# Mutating a minibinder against a DUF3224 domain-containing protein

The target is a DUF3224 domain-containing protein from the Terrabacteria group.

Target sequence: MTGATVQKTTGSFQVTSMEEDTYQPLDGGGKLTRARGDQRFSGDVQGDGHVEWLMCYRPDGSAKFVGHQLMRCSIDGRSGTFVIEANGEFDGGASEGAWQIVPGSGTGDLIGIQGEGGFEARSGPNASYHLDVAFG

Starting binder sequence: SVDEDMKILVEFFFYLLKNFIDNLSDQIKLLKDVLENGDPDDPDTRKEIRRILKNIKKLIKRFARSYDDFYEQMIELLEKKEEEDQ

The predicted pose of the binder on its target:
Amino acid sequence: MTGATVQKTTGSFQVTSMEEDTYQPLDGGGKLTRARGDQRFSGDVQGDGHVEWLMCYRPDGSAKFVGHQLMRCSIDGRSGTFVIEANGEFDGGASEGAWQIVPGSGTGDLIGIQGEGGFEARSGPNASYHLDVAFG
Amino acid sequence: SVDEDMKILVEFFFYLLKNFIDNLSDQIKLLKDVLENGDPDDPDTRKEIRRILKNIKKLIKRFARSYDDFYEQMIELLEKKEEEDQ
């Protein structure tokens, strides 16, 4: 939907599982890890997410991360899947990140989905999000 | 439900606790290695010890904040449960 109305979505999600394993210690006390988790979405986006993140921990326990998030959800009556590319920061408890929808990743009624957004979470499983979407 | 939300909150806090323990353990191991293998008269060895101690201090401070957040969220859920029982 190039040139169509951008649909602004907001809501919350809850991390229902999270696992993390170190695959590379770093000199100086940092490390590289893989984190994987499941999410339950509420609000304008309704459904589930699954994240696969690569974490780069600094020795003080903070980290920068990148990764992919598989969405299986409904938005404004459209059901299907799509992939979000994410990057952000983890401070040892709280996190925030930026989201970009991977062009061409939409399936079902979400074919053509494009957009961007982000999330913020204090220490705990609950986060708020915004995701601006368009269909083209 | 409130009961499901409490379980999810505890599971996430357990994840944060494991993360903290692993990170703290790594810093303690590094400190032990520096003390065993470093020259105590070398200023660079002392600088490394100070750096590790500062990292440990930050880890503990961040985890304390995570517990405070966990505590507040659990109290909020308990109050919600009590209202549902009214």

Every structure and effect described here comes from computational prediction, not measurement.

## The first helix and the target's D60 loop

Round 1 mutates K to A at position 7, in the binder's first helix, where the lysine makes no lasting contact with the target. Relative to the starting design, the mutation is predicted to be neutral for binding and is not kept. Alanine makes no lasting contact either, so shortening this side chain probably leaves the interface undisturbed.

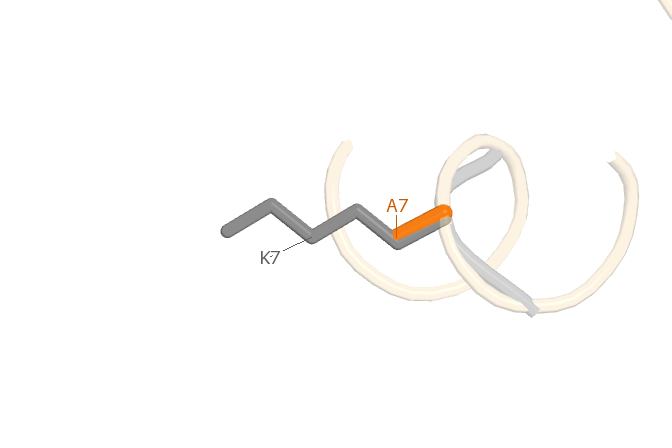
K to A at position 7, with the old side chain gray and the new one orange; target residues, blue in other close-ups, are too distant to appear. In every panel, a dashed line is a polar contact in that particular model; a bond that most other predictions lack is treated as absent in the text.

Round 2 mutates L to F at position 59, in the second helix, where leucine rests against target D60. The change decreases predicted affinity and is dropped. Phenylalanine touches both D60 and G61 of the target, and binder E4 gains a salt bridge to target R40. However, binder I8 and L16 lose contact with target T16 and G93, respectively. The larger ring may shift how the binder sits, at the expense of packing along the first helix.

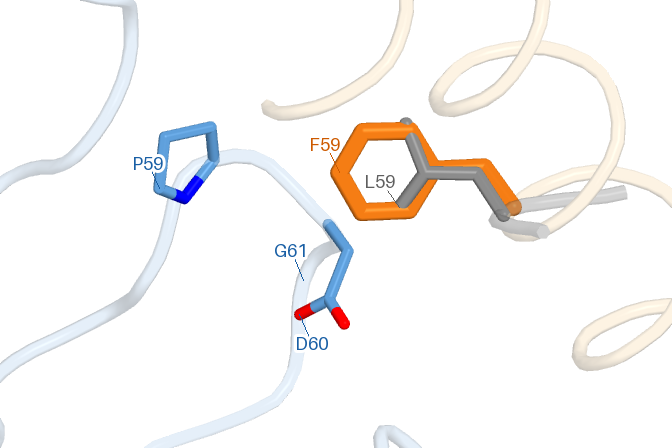
L to F at position 59, beside target P59, D60 and G61.

Round 3 combines D to L at position 22 with N to K at position 55. Binder D22 only grazes target K31, while binder N55 lies against target P59 and D60. Relative to the starting design, the pair is expected to bind far worse and is discarded. The new side chains keep similar contacts, and binder R62 now touches target D91. But binder R51 loses its hydrogen bond to the backbone of target G28, and binder K58 its salt bridge to target D60. A lysine one helical turn from K58 could disturb that region, although either mutation may be responsible.

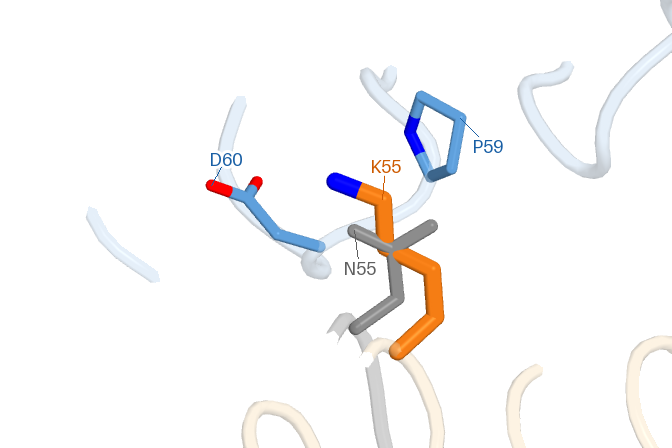
N to K at position 55, with target P59 and D60.

## Around target K31 and G28

Round 4 mutates D to N at position 26, where the first helix forms a salt bridge with target K31. Compared with the starting design, the variant's predicted binding is better, and it becomes the best design so far. Binder N26 merely brushes target G29, but its neighbors find new partners. Binder N19 hydrogen bonds to target K31, binder D22 takes over the salt bridge, and binder Q27 replaces binder R51 in bonding to the backbone of target G28. Removing the charge plausibly frees the target's lysine to join a more favorable network.

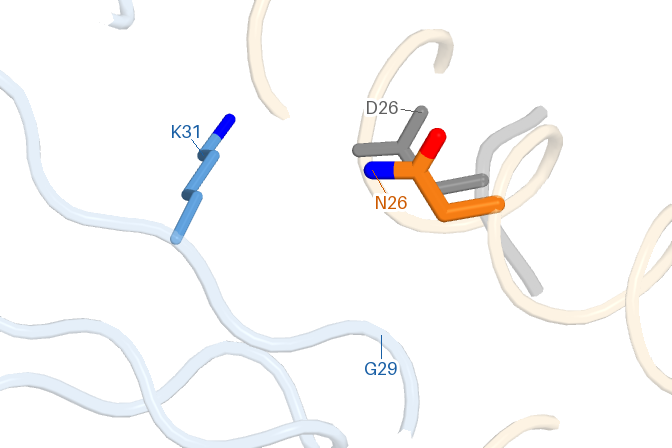
D to N at position 26, near target G29 and K31.

Round 5, with N26 carried forward, mutates L to E at position 30, where leucine leans on target G28. The mutation is predicted to be neutral relative to the best design so far and is not kept. Glutamate also rests on G28, while binder N26 and Q27 settle against target G29 and P59, respectively. This contact apparently does not require a hydrophobic side chain.

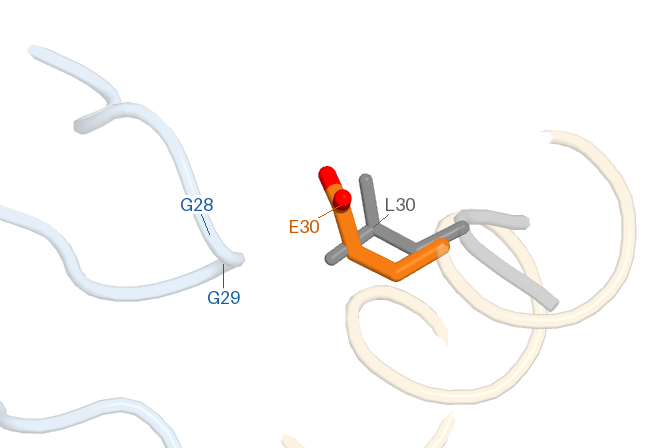
L to E at position 30, next to target G28 and G29.

## Packing near target P125 and P59

Round 6 mutates I to Y at position 8, where isoleucine contacts target Q14, T16 and P125. The change leaves predicted affinity about the same, so I8 stays. Tyrosine retains the contacts with the two strand residues but loses the proline. The site seems to have room for a larger side chain without rewarding it.

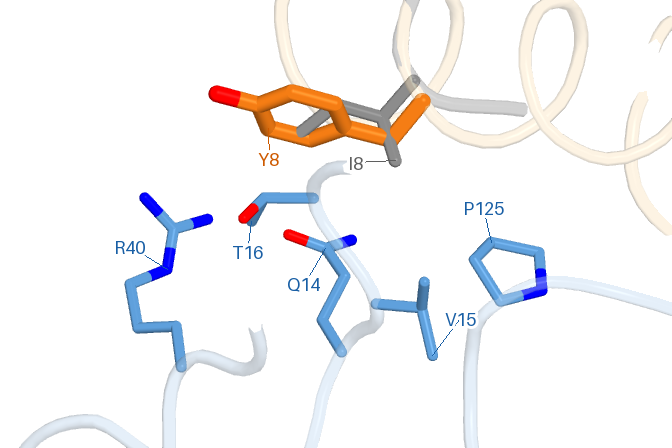
I to Y at position 8, among target Q14, V15, T16, R40 and P125.

Round 7 pairs F to M at position 12 with N to G at position 55. Binder F12 nestles against target V15, G124 and P125, and binder N55 against target P59 and D60. Relative to the best design so far, the pair is expected to bind far worse and is dropped. Methionine reaches the same partners as phenylalanine, whereas glycine scarcely reaches target D60, which again loses its salt bridge to binder K58. Glycine removes a side chain and tends to destabilize helices, and methionine lacks a rigid, flat face. Either could contribute to the loss.

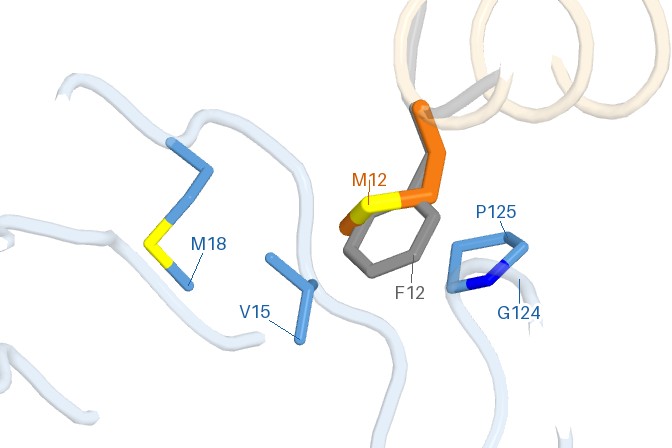
F to M at position 12, with target V15, M18, G124 and P125.

Round 8 combines F to V at position 12 with N to S at position 19. Binder F12 has the contacts just described, and binder N19 hydrogen bonds to target K31 and Y57 while resting on the tyrosine. Against the best design so far, predicted binding is worse, and neither mutation is kept. Valine still meets target G124 and P125 but exchanges V15 for M18, and serine hardly reaches either former partner. Both replacements may be too short, though their effects cannot be separated.

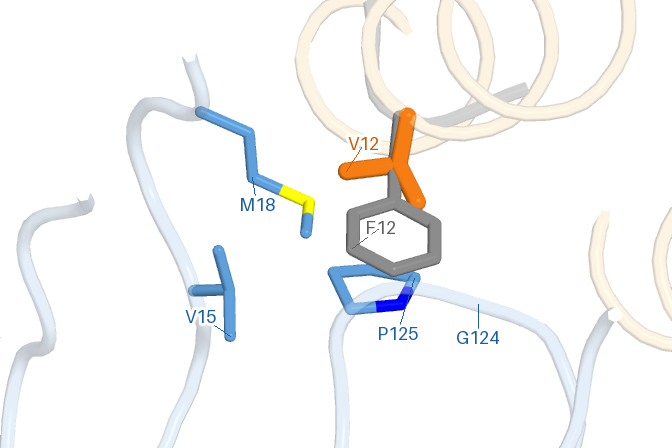
F to V at position 12, with target V15, M18, G124 and P125.

Round 9 mutates L to K at position 59, returning to the leucine that lies against target D60. The mutation is predicted to be strongly detrimental to binding and is discarded. Lysine touches D60 and hydrogen bonds to the backbone of target P59, but forms no salt bridge. Partly burying its charge may cost more than the hydrogen bond repays. Together with the phenylalanine result, this suggests a site suited to a nonpolar side chain of moderate size.

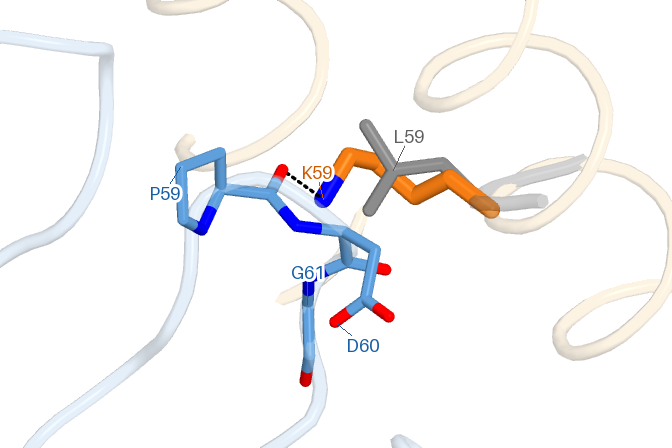
L to K at position 59, beside target P59, D60 and G61.

## The charged face of the second helix

Round 10 joins K to L at position 58 with D to E at position 69. Binder K58 contacts target D60 and forms a salt bridge with it, while binder D69 touches and hydrogen bonds to target S123. Together, the changes do not appreciably alter predicted affinity, and neither is kept. Leucine preserves the packing without the salt bridge, and glutamate trades the hydrogen bond for a salt bridge to target R122. Binder Q73 also touches that arginine, and binder S66 bonds to the backbone of target G92. Gains may offset losses, or both mutations may matter little.

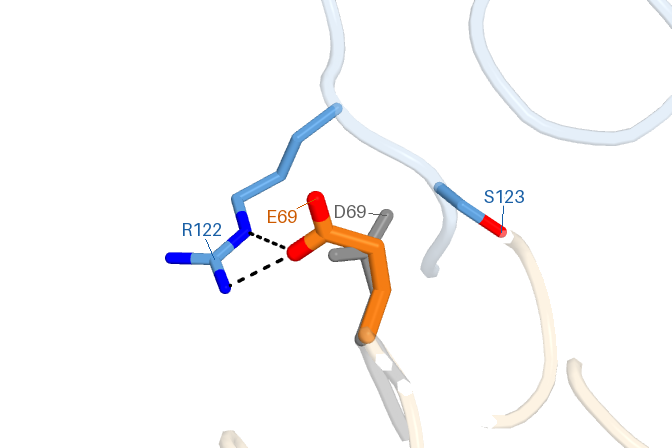
D to E at position 69, near target R122 and S123.

Round 11 mutates R to Q at position 62. The arginine forms a salt bridge with target D60 and hydrogen bonds to the target backbone at D60 and D91. Relative to the best design so far, the variant is expected to bind about equally well, so R62 stays. Glutamine gives up those bonds and lies against target D91 and G92. The arginine's polar contacts may bring little net benefit, as is common where water competes for the same groups.

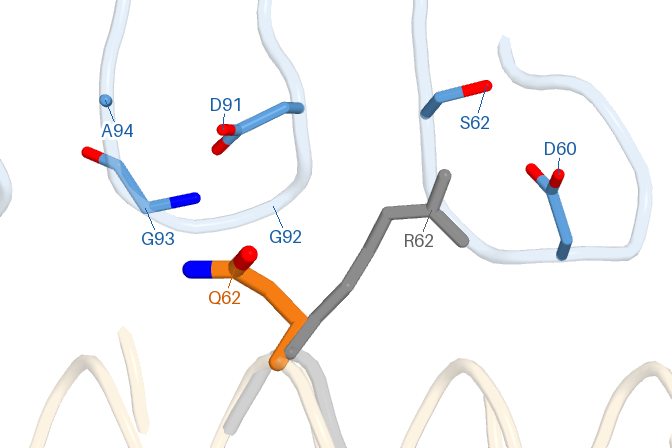
R to Q at position 62, with target D60, S62 and D91 through A94.

## The surface beside target Y57

Round 12 mutates N to Y at position 23, where asparagine hydrogen bonds to target K31. When the variant is compared with the best design so far, its predicted binding is far worse, and it is dropped. Tyrosine bonds to the target backbone at G29 and R58 and presses against target K31, Y57, P59 and G61. Yet the original bond to K31 disappears, binder N19 loses its bond to target Y57, and binder Q27 switches from the backbone of target G28 to that of P59. The bulky ring probably disrupts the existing polar network, so added contacts need not mean a better fit.

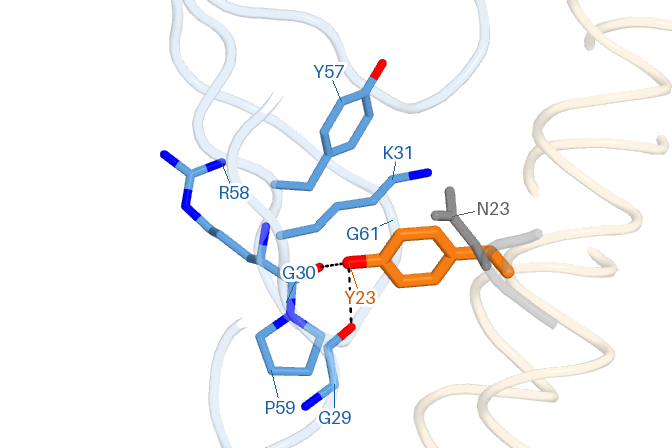
N to Y at position 23, among target G29, K31, Y57, R58, P59 and G61.

Round 13 mutates N to E at position 19, replacing the asparagine that hydrogen bonds to target K31 and Y57. The mutation is predicted to be neutral for binding and is not kept. Glutamate loses the Y57 contact and forms a salt bridge with K31, but also lies against the negatively charged target E20. Attraction to one neighbor may roughly balance the lost bonds and repulsion from the other.

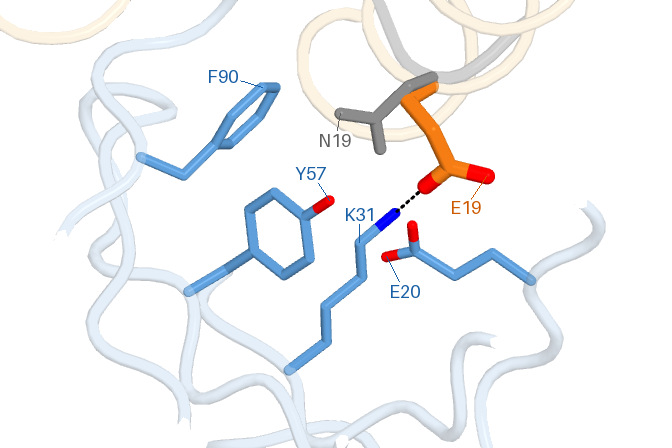
N to E at position 19, with target E20, K31, Y57 and F90.

## Target S123 and the salt bridges to D60 and K31

Round 14 combines S to V at position 66 with M to L at position 74, both in the second helix. Binder S66 hydrogen bonds to target S123, while binder M74 has no consistent target contact. The changes increase predicted affinity, and this variant becomes the best design so far. Valine replaces the hydrogen bond with packing against S123, and L74, like the methionine, has no consistent target partner. Valine may fit the loop better, or leucine may stabilize the binder itself, but neither is tested alone.

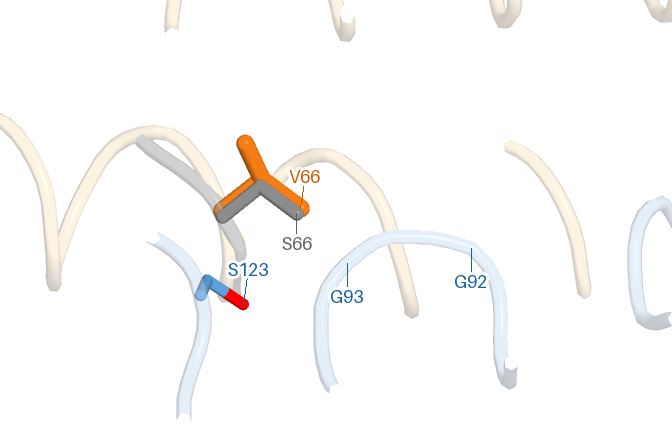
S to V at position 66, beside target G92, G93 and S123.

Round 15, with N26, V66 and L74 in place, mutates R to K at position 62, whose arginine still bonds to target D60 and D91. Relative to the best design so far, the variant is expected to bind about the same and is not kept. Lysine retains the salt bridge and backbone bond to D60 but loses the bond to D91, and binder K58 loses its own salt bridge to target D60. As with glutamine, the exact bonding pattern here seems to matter little.

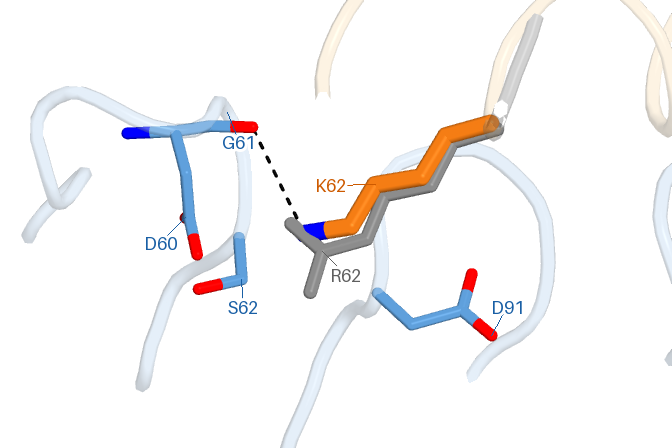
R to K at position 62, with target D60, G61, S62 and D91.

Round 16 mutates D to E at position 22, where aspartate forms a salt bridge with target K31. Set against the best design so far, the variant's predicted binding is about equivalent, so D22 stays. Glutamate keeps the salt bridge and adds a hydrogen bond to target T22. The cost of ordering a longer side chain may cancel the benefit of that bond.

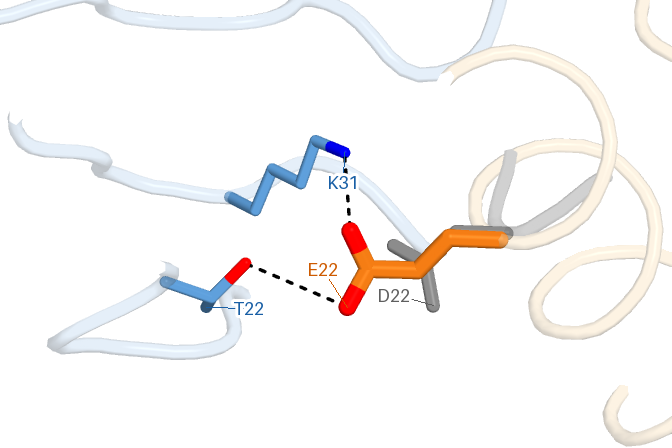
D to E at position 22, near target T22 and K31.

## The interface as a whole

The best design overall carries D to N at position 26, S to V at position 66 and M to L at position 74. It is predicted to bind better than the starting design, and its interface is modelled with confidence.

Final binder sequence: SVDEDMKILVEFFFYLLKNFIDNLSNQIKLLKDVLENGDPDDPDTRKEIRRILKNIKKLIKRFARVYDDFYEQLIELLEKKEEEDQ

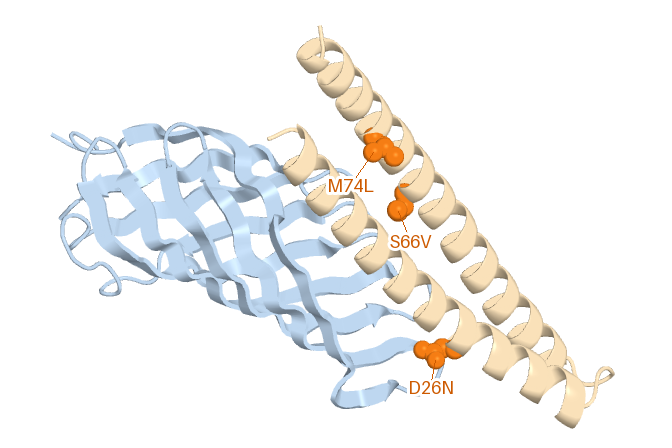
The final complex, with the target pale blue, the binder pale orange and the side chains that differ from the start as orange spheres.

On the first helix, the predictions favor hydrophobic packing followed by a polar network. Binder I8, L9 and F12 surround target P125, while the untested binder Y15 and L16 meet target M18 and F90, respectively. Position 8 accepts tyrosine, but phenylalanine is the safer choice at 12, although its replacements appear only in pairs. Around target K31, the favored binder arrangement is asparagine or glutamate at 19, an acid at 22, a small amide at 23 and neutral asparagine at 26.

On the second helix, the predictions favor leucine at 59 and, less certainly, asparagine at 55 against the target's D60 loop, along with valine at 66 against target S123, paired with leucine at 74. Position 62 tolerates other long polar side chains, and the individual salt bridges to target D60 appear dispensable. The predictions argue against a bulky ring at 23 or 59, lysine at 59 and, on the evidence of paired mutations, glycine or lysine at 55.